Our target was a flavin reductase from Rhodospirillales.

Target sequence: MTSTPPLDPRAFRSALGCFATGIAVITTLAPDGAPVGVTVNSFSSVSLDPPLVQFCLGRTAASFAAFSAAPSFVVNILAADQEELSGRFSRRDLDDRWSGVAVEPSASGVPVLSGCLARLECDREHLLDGGDHVIVLGRVRRLASREDGAPLLYFRGGYAQIA

Starting minibinder: SEELKKLIDERLESFRLFIEITKEQGQSFETLKKYIRGFYKYLKRRYGGKFDEEEKERLREFFRELFKRIGFSEEDAEELMKKLEEVLR

Predicted structure:
Amino acid sequence: MTSTPPLDPRAFRSALGCFATGIAVITTLAPDGAPVGVTVNSFSSVSLDPPLVQFCLGRTAASFAAFSAAPSFVVNILAADQEELSGRFSRRDLDDRWSGVAVEPSASGVPVLSGCLARLECDREHLLDGGDHVIVLGRVRRLASREDGAPLLYFRGGYAQIA
Amino acid sequence: SEELKKLIDERLESFRLFIEITKEQGQSFETLKKYIRGFYKYLKRRYGGKFDEEEKERLREFFRELFKRIGFSEEDAEELMKKLEEVLR
């Protein structure tokens, strides 16, 4: 209930697009052991102690039930040469999504995407209400990052690179 | 073993939540049956031949309760319970 006009969704998205982000693919396992992944630009740090991170997941996403039920997930921060992976895990209706995807094992068994700039292996701490999304809070148990490479960036609805 | 029982309990809890959320998202009973059959394949692949009688009965009770909660027809529930017995052999 509001007495003010609702925000224009296009204007809201445009304003949000001014905030450049990296790109991450969040991975987990469905209960039957099937790998699940979703591309997000909503990843951010939350806390240093305890070490907490978050990402936002749409309640209508095909992966919503899997991430909501899973005890663990991995944040795979994409490198500049991984635009194809970003597209692969952002498409809603992709057959054979995981075919040909190079993965590495993690301690929890959740697949890690090879070649990423960094990986954060997380336990799911909380699911918080975020309107048409949930905020997925994770506690980082293990991590690794590359000393080399550049990030894949997202700005104003498009991919970008560090100059 | 006690470790196997704990692992099964954790996996069942995760699956229950997955199915409940999937139903809340409005997915059809046919879609839910597909996921249940997939989970049966996982259980058979991962634990086939390793269930003791207590674990088998725990699995039967878990799925009976799940199917009642989800609201499967008696015909669908009977079919799915028959498939579960193939996993438990």
């Amino acid at each position: 209930m509001t007495s003010t006009p609702p925000l224009d969704p296009r204007a809201f998205r445009s304003a949000l697009g001014c905030f450049a982000t990296g790109i991450a693919v969040i991975t987990t396992l469905a209960p039957d052991g099937a790998p699940v992944g979703v591309t997000v630009n909503s990843f951010s740090s939350v806390s240093l102690d305890p070490p907490l991170v978050q990402f936002c997941l749409g309640r209508t996403a095909a992966s919503f039930a899997a991430f909501s039920a899973a005890p663990s997930f991995v944040v795979n921060i994409l490198a500049a040469d991984q635009e194809e992976l970003s597209g692969r895990f952002s498409r809603r209706d992709l057959d054979d999504r995981w075919s040909g995807v190079a993965v590495e094992p993690s301690a929890s068994g959740v697949p890690v995407l090879s070649g990423c700039l960094a990986r954060l292996e997380c336990d799911r701490e909380h699911l918080l209400d975020g309107g048409d999304h949930v905020i997925v809070l994770g506690r980082v148990r293990r991590l690794a990052s590359r000393e080399d490479g550049a990030p894949l960036l997202y700005f104003r609805g498009g991919y970008a690179q560090i100059a | 073993s006690e470790e196997l029982k704990k692992l099964i309990d954790e996996r069942l809890e995760s699956f229950r939540l997955f199915i409940e959320i999937t139903k809340e998202q409005g997915q059809s009973f046919e879609t839910l049956k597909k996921y249940i059959r997939g989970f049966y394949k996982y259980l058979k692949r991962r634990y086939g031949g390793k269930f003791d009688e207590e674990e088998k009965e725990r699995l039967r009770e878990f799925f009976r309760e799940l199917f009642k909660r989800i609201g499967f027809s008696e015909e669908d529930a009977e079919e799915l319970m028959k498939k579960l017995e193939e996993v438990l052999r």

Every structure and every change in binding here was predicted by a computational model, and none was measured.

We begin with L17Y/F18L/G38P, which was predicted to reduce affinity sharply compared with the starting design. In the binder's first helix, L17 had rested against target A69, and F18 against target P31, A65 and A66. G38, in the second helix, had grazed target D32. The variant could not be placed reliably on the target. Losing the aromatic ring or putting proline in a helix could each have hurt.

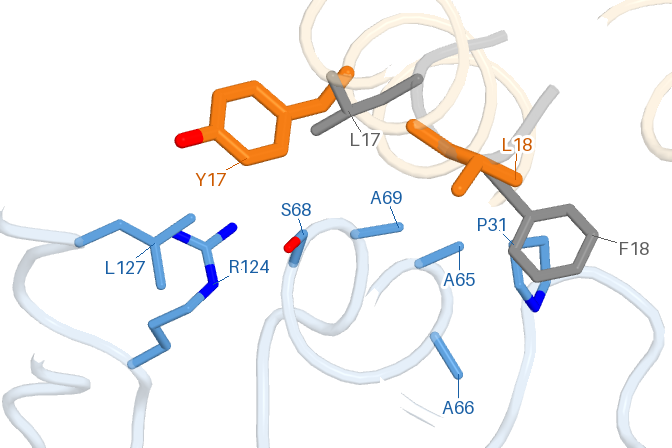
Binder F18L and L17Y near target P31, A65, A66 and A69, with old side chains gray, new ones orange and target residues blue. Each close-up shows one of several predicted models, with close polar atoms joined by dashes; the text counts only contacts that most of the models share.

For F18A/F39R/Y42I, the predicted binding was far worse than at the start. Binder F18 and F39 had both leaned on target P31, and Y42 on target D32. With all three rings replaced, no dependable binding arrangement emerged, perhaps because too little nonpolar surface remained around the proline.

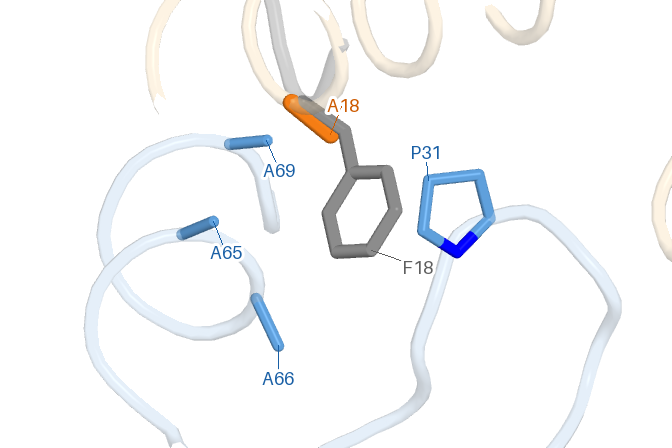
Binder F18A, laid onto the earlier design's pose, with target P31, A65, A66 and A69.

Next came Q25W, which fell far behind the starting design in predicted binding. Binder Q25, in the first helix, had hydrogen-bonded to the backbone of target R59. This substitution alone left the complex uncertain, suggesting that a slim, polar side chain suited the site better than a bulky ring.

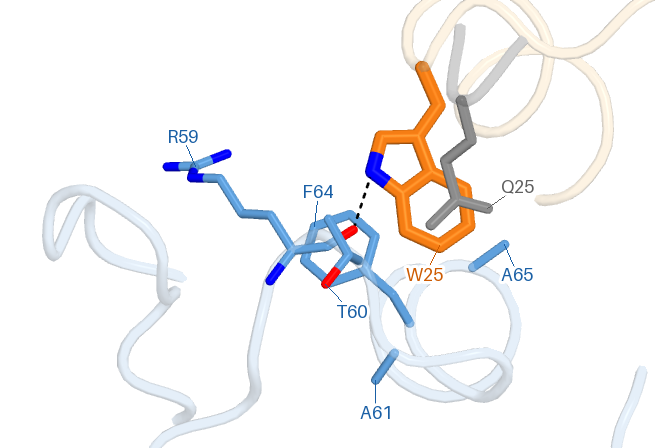
Binder Q25W beside target R59, T60, A61 and F64.

Relative to the start, F15E/F18T/Y42M made a much poorer binder in the model. Binder F15 and F18 had covered target P31, while Y42 lay against target D32. Again there was no convincing placement. Charged and polar groups were probably poor partners for the proline ring, though their effects could not be separated.

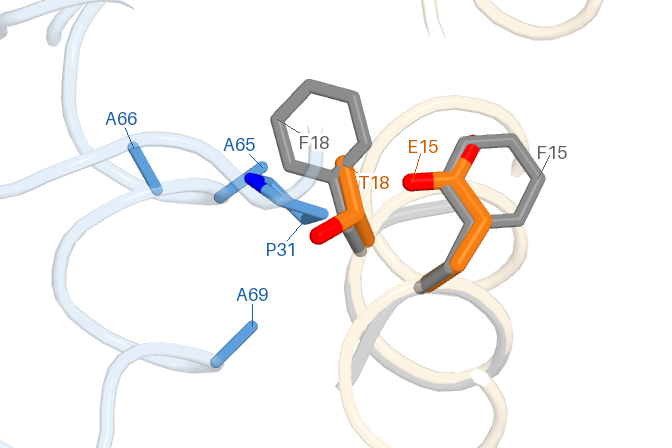
Binder F18T and F15E, laid onto the earlier design's pose, near target P31, A65 and A66.

F15L/F39S/Y42H was predicted to roughly preserve the starting affinity. Binder L15 still met target P31, whereas the small S39 only brushed P31 and D32. Binder H42 lay against target D32 and G33, and binder R11 gained a hydrogen bond to the P31 backbone. Gains and losses may have balanced, and the starting design stayed.

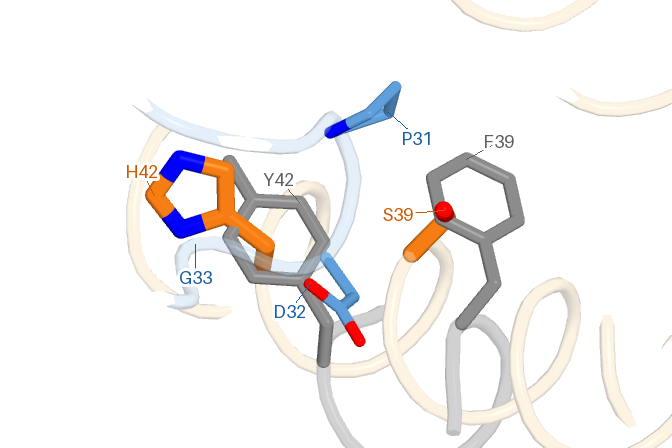
Binder Y42H and F39S beside target P31, D32 and G33.

With I36A, predicted binding came out better than at the start. Neither isoleucine nor alanine at this position in the binder's second helix touched the target consistently, so the contacts did not explain the gain. This became the best design so far, and A36 was carried forward.

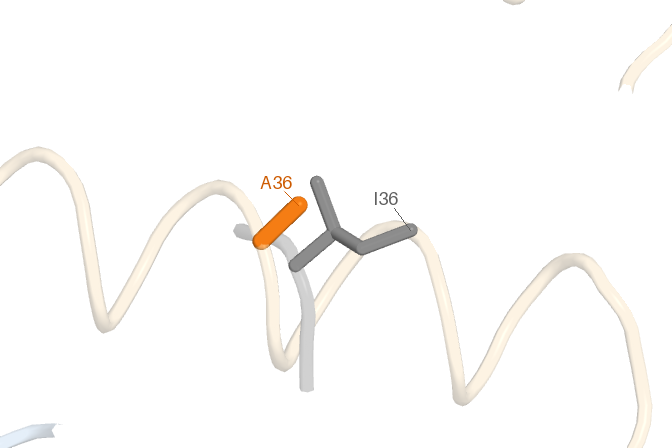
Binder I36A, with no target residue close enough to be drawn.

Then came F39L/Y42F/R45N, which underperformed the best design so far in the prediction. Binder F39 had sat against target P31, but leucine only skimmed P31 and D32. Binder F42 kept the tyrosine's contacts with target D32 and G33, while R45N gave up a faint touch on D32. Binder R11 newly leaned on P31, but that apparently did not make up for the looser second helix. A36 remained our only retained change.

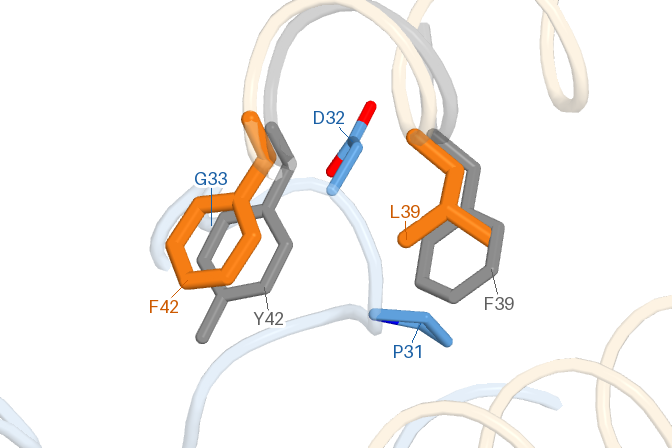
Binder Y42F and F39L beside target P31, D32 and G33.

Relative to the best design so far, S14W/F39M/Y42F made a better predicted binder. Binder S14 had hydrogen-bonded to the backbone of target A69. Tryptophan traded that bond for a broad contact across two stretches of the target, L29, A30 and P31 on one side and A69, A70 and P71 on the other. Alanines and prolines offer the kind of nonpolar surface that a large, flat ring can cover.

Binder M39 stayed against target P31, and F42 kept D32 but lost G33. Elsewhere, binder R11, I21 and Q25 gained contact with target P31, S68 and F64, respectively. Tryptophan was the likeliest contributor, but it was never tested alone. All three substitutions were carried forward.

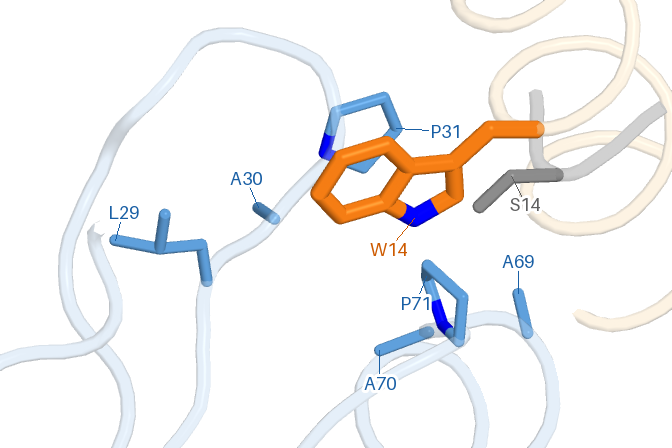
Binder S14W with target L29, A30, P31, A69, A70 and P71.

F18I/T22M/Q25I was predicted to reduce affinity greatly against that new best. It removed the binder ring that spanned target P31, A65 and A66, enlarged a residue that had just brushed target A65, and replaced the glutamine bonded to the target R59 backbone. The model found no trustworthy complex, and any of these changes might have been responsible.

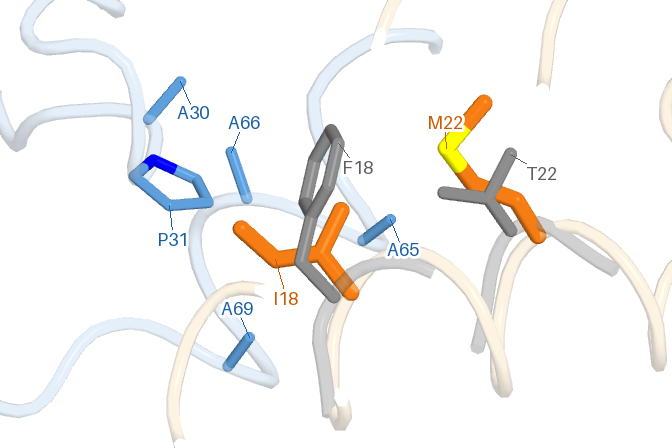
Binder F18I and T22M, laid onto the earlier design's pose, near target P31, A65 and A66.

For F18Y, predicted binding was about equal to the best design so far. The binder's tyrosine kept the contacts with target P31, A65 and A66 and added A30. The site seemed to accept a hydroxyl on the ring without rewarding it, and F18 stayed.

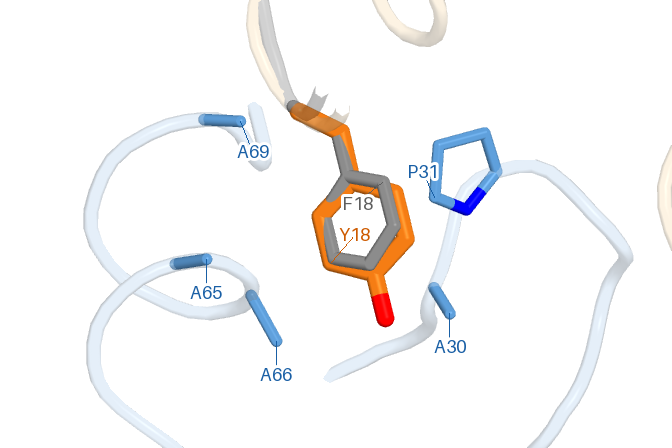
Binder F18Y with target A30, P31, A65 and A66.

Next came T22S/G38K/K50R, which outperformed the best design so far in the model. Binder G38 had hardly reached target D32, whereas lysine lay against it. A positive side chain plausibly suited that acidic neighbor, and lysine also favors a helix more than glycine does. Binder S22 still only grazed target A65, and position 50, in a binder loop, made no lasting contact before or after. The credit could not be divided, and all three were kept.

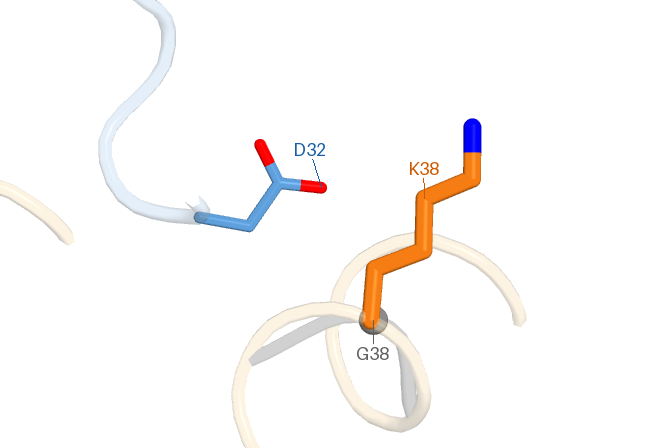
Binder G38K beside target D32.

Relative to this updated design, F42Y made a roughly equivalent predicted binder. Both binder rings rested on target D32, so the hydroxyl appeared to matter little. F42 stayed.

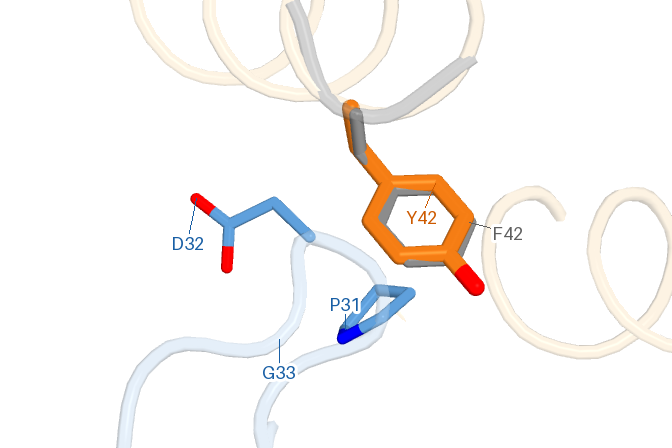
Binder F42Y near target P31, D32 and G33.

F18Y, now on the design carrying K38, was predicted to leave affinity about the same. The binder's tyrosine reached target A30 and A69 as well as P31, A65 and A66. Touching more residues brought no clear advantage, and F18 was retained.

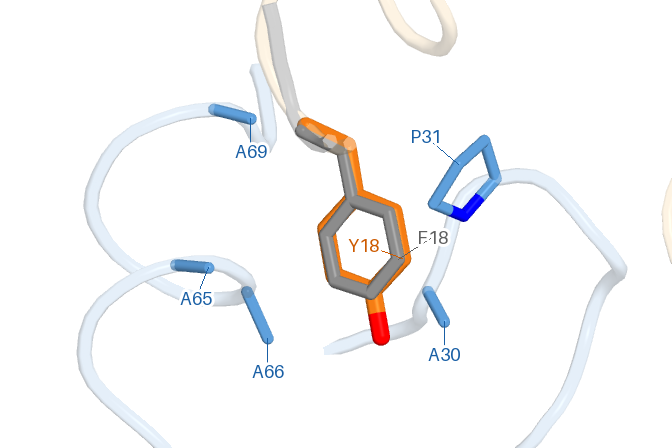
Binder F18Y with target A30, P31, A65, A66 and A69.

With F15V/L17S/F18W, predicted binding was far worse than for the best design so far. Binder V15 and S17 still touched target P31 and A69, respectively, but offered less nonpolar surface. Binder W18 kept target P31 and A65, gained A30 and lost A66. The smaller side chains may have fitted loosely, or the larger ring awkwardly.

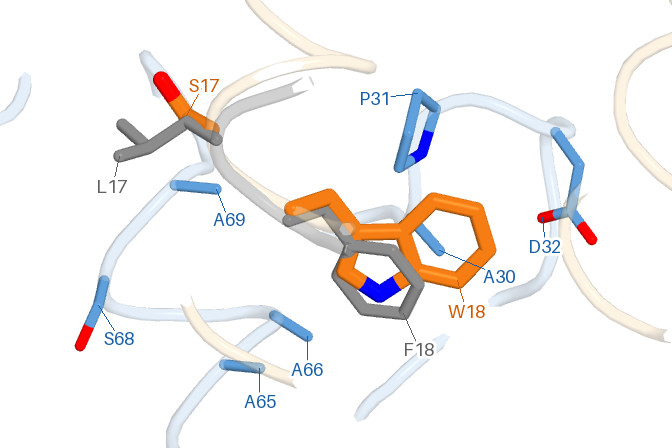
Binder F18W and L17S near target A30, P31, A65 and A69.

Then came I21Y, which about matched the best design so far in the prediction. Binder I21 had lain along the target helix at F64, A65 and S68. Tyrosine kept those partners and extended to target A69 and L127. There seemed to be room for a ring but little benefit, so I21 stayed.

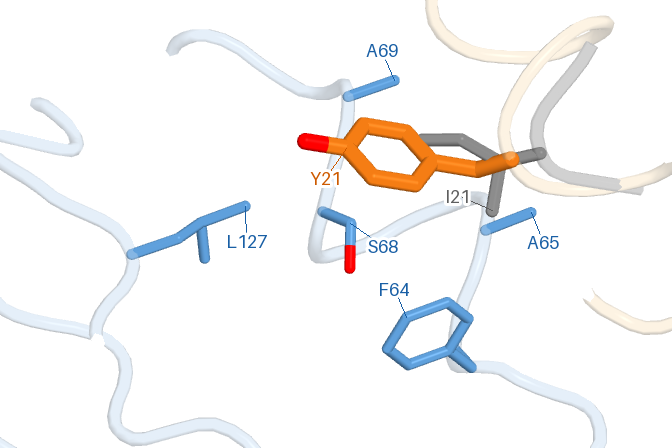
Binder I21Y with target F64, A65, S68, A69 and L127.

Relative to the best design so far, R11A/I21L/R45M made a much poorer predicted binder. Binder R11 had both leaned on target P31 and hydrogen-bonded to its backbone, and alanine did neither. Binder L21 kept target A65 and S68 but lost F64, while M45 lost the arginine's light touch on target D32. These losses together probably accounted for the drop.

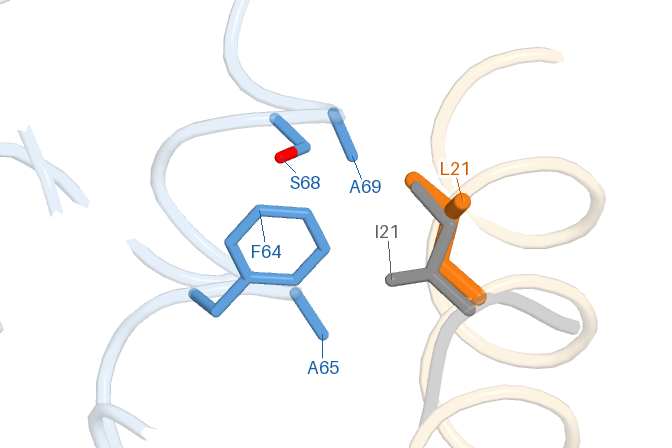
Binder I21L beside target F64, A65, S68 and A69.

F15I/Q25W/K38R was predicted to reduce affinity compared with the best design so far. Binder I15 still met target P31, and R38 formed a salt bridge with target D32. This time binder W25 had a defined position, keeping the hydrogen bonds to the target R59 and A61 backbone and lying against T60, A61, A62 and F64. Binder F18 gained target A30 and M39 gained D32, though R11 no longer leaned on P31. The mostly richer contacts did not explain the decline, and none of these substitutions was kept.

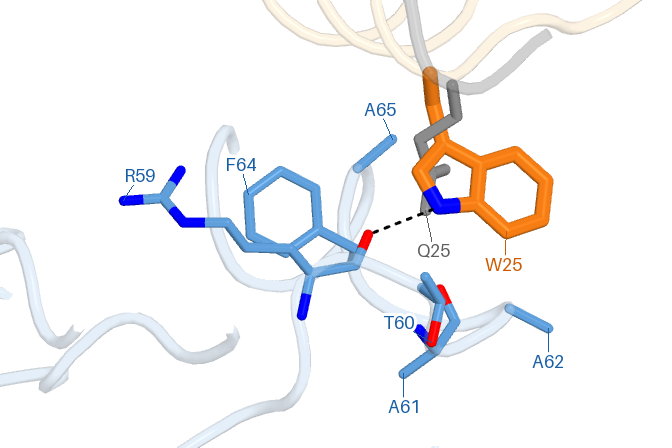
Binder Q25W with target R59, T60, A61, A62 and F64.

The best design overall therefore carried S14W/T22S/I36A/G38K/F39M/Y42F/K50R. It had a confidently modelled interface and was predicted to bind far better than the start.

Final sequence: SEELKKLIDERLEWFRLFIEISKEQGQSFETLKKYARKMYKFLKRRYGGRFDEEEKERLREFFRELFKRIGFSEEDAEELMKKLEEVLR

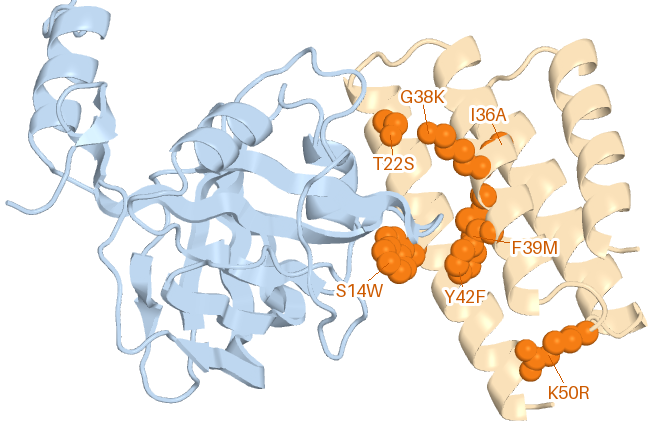
The final complex, with the target pale blue, the binder pale orange and side chains that differ from the start as orange spheres.

So what did this target want? The predictions favored nonpolar cover over target P31 and the nearby alanines, with tryptophan at binder position 14, phenylalanine or tyrosine at 18, and hydrophobic support from F15, L17 and M39. Along the target's F64 to S68 stretch, they accepted isoleucine or tyrosine at binder position 21. They favored keeping binder R11 and Q25 for hydrogen bonds to the target backbone and, beside target D32, lysine at binder position 38 and an aromatic ring at 42. Away from the interface, they preferred alanine at 36.

The predictions argued against tryptophan at binder position 25. They also disfavored designs that lost R11, put proline in the second helix, or placed anything but phenylalanine or tyrosine at 18, although those substitutions always came with others. Extra contacts alone were no guarantee of better predicted binding.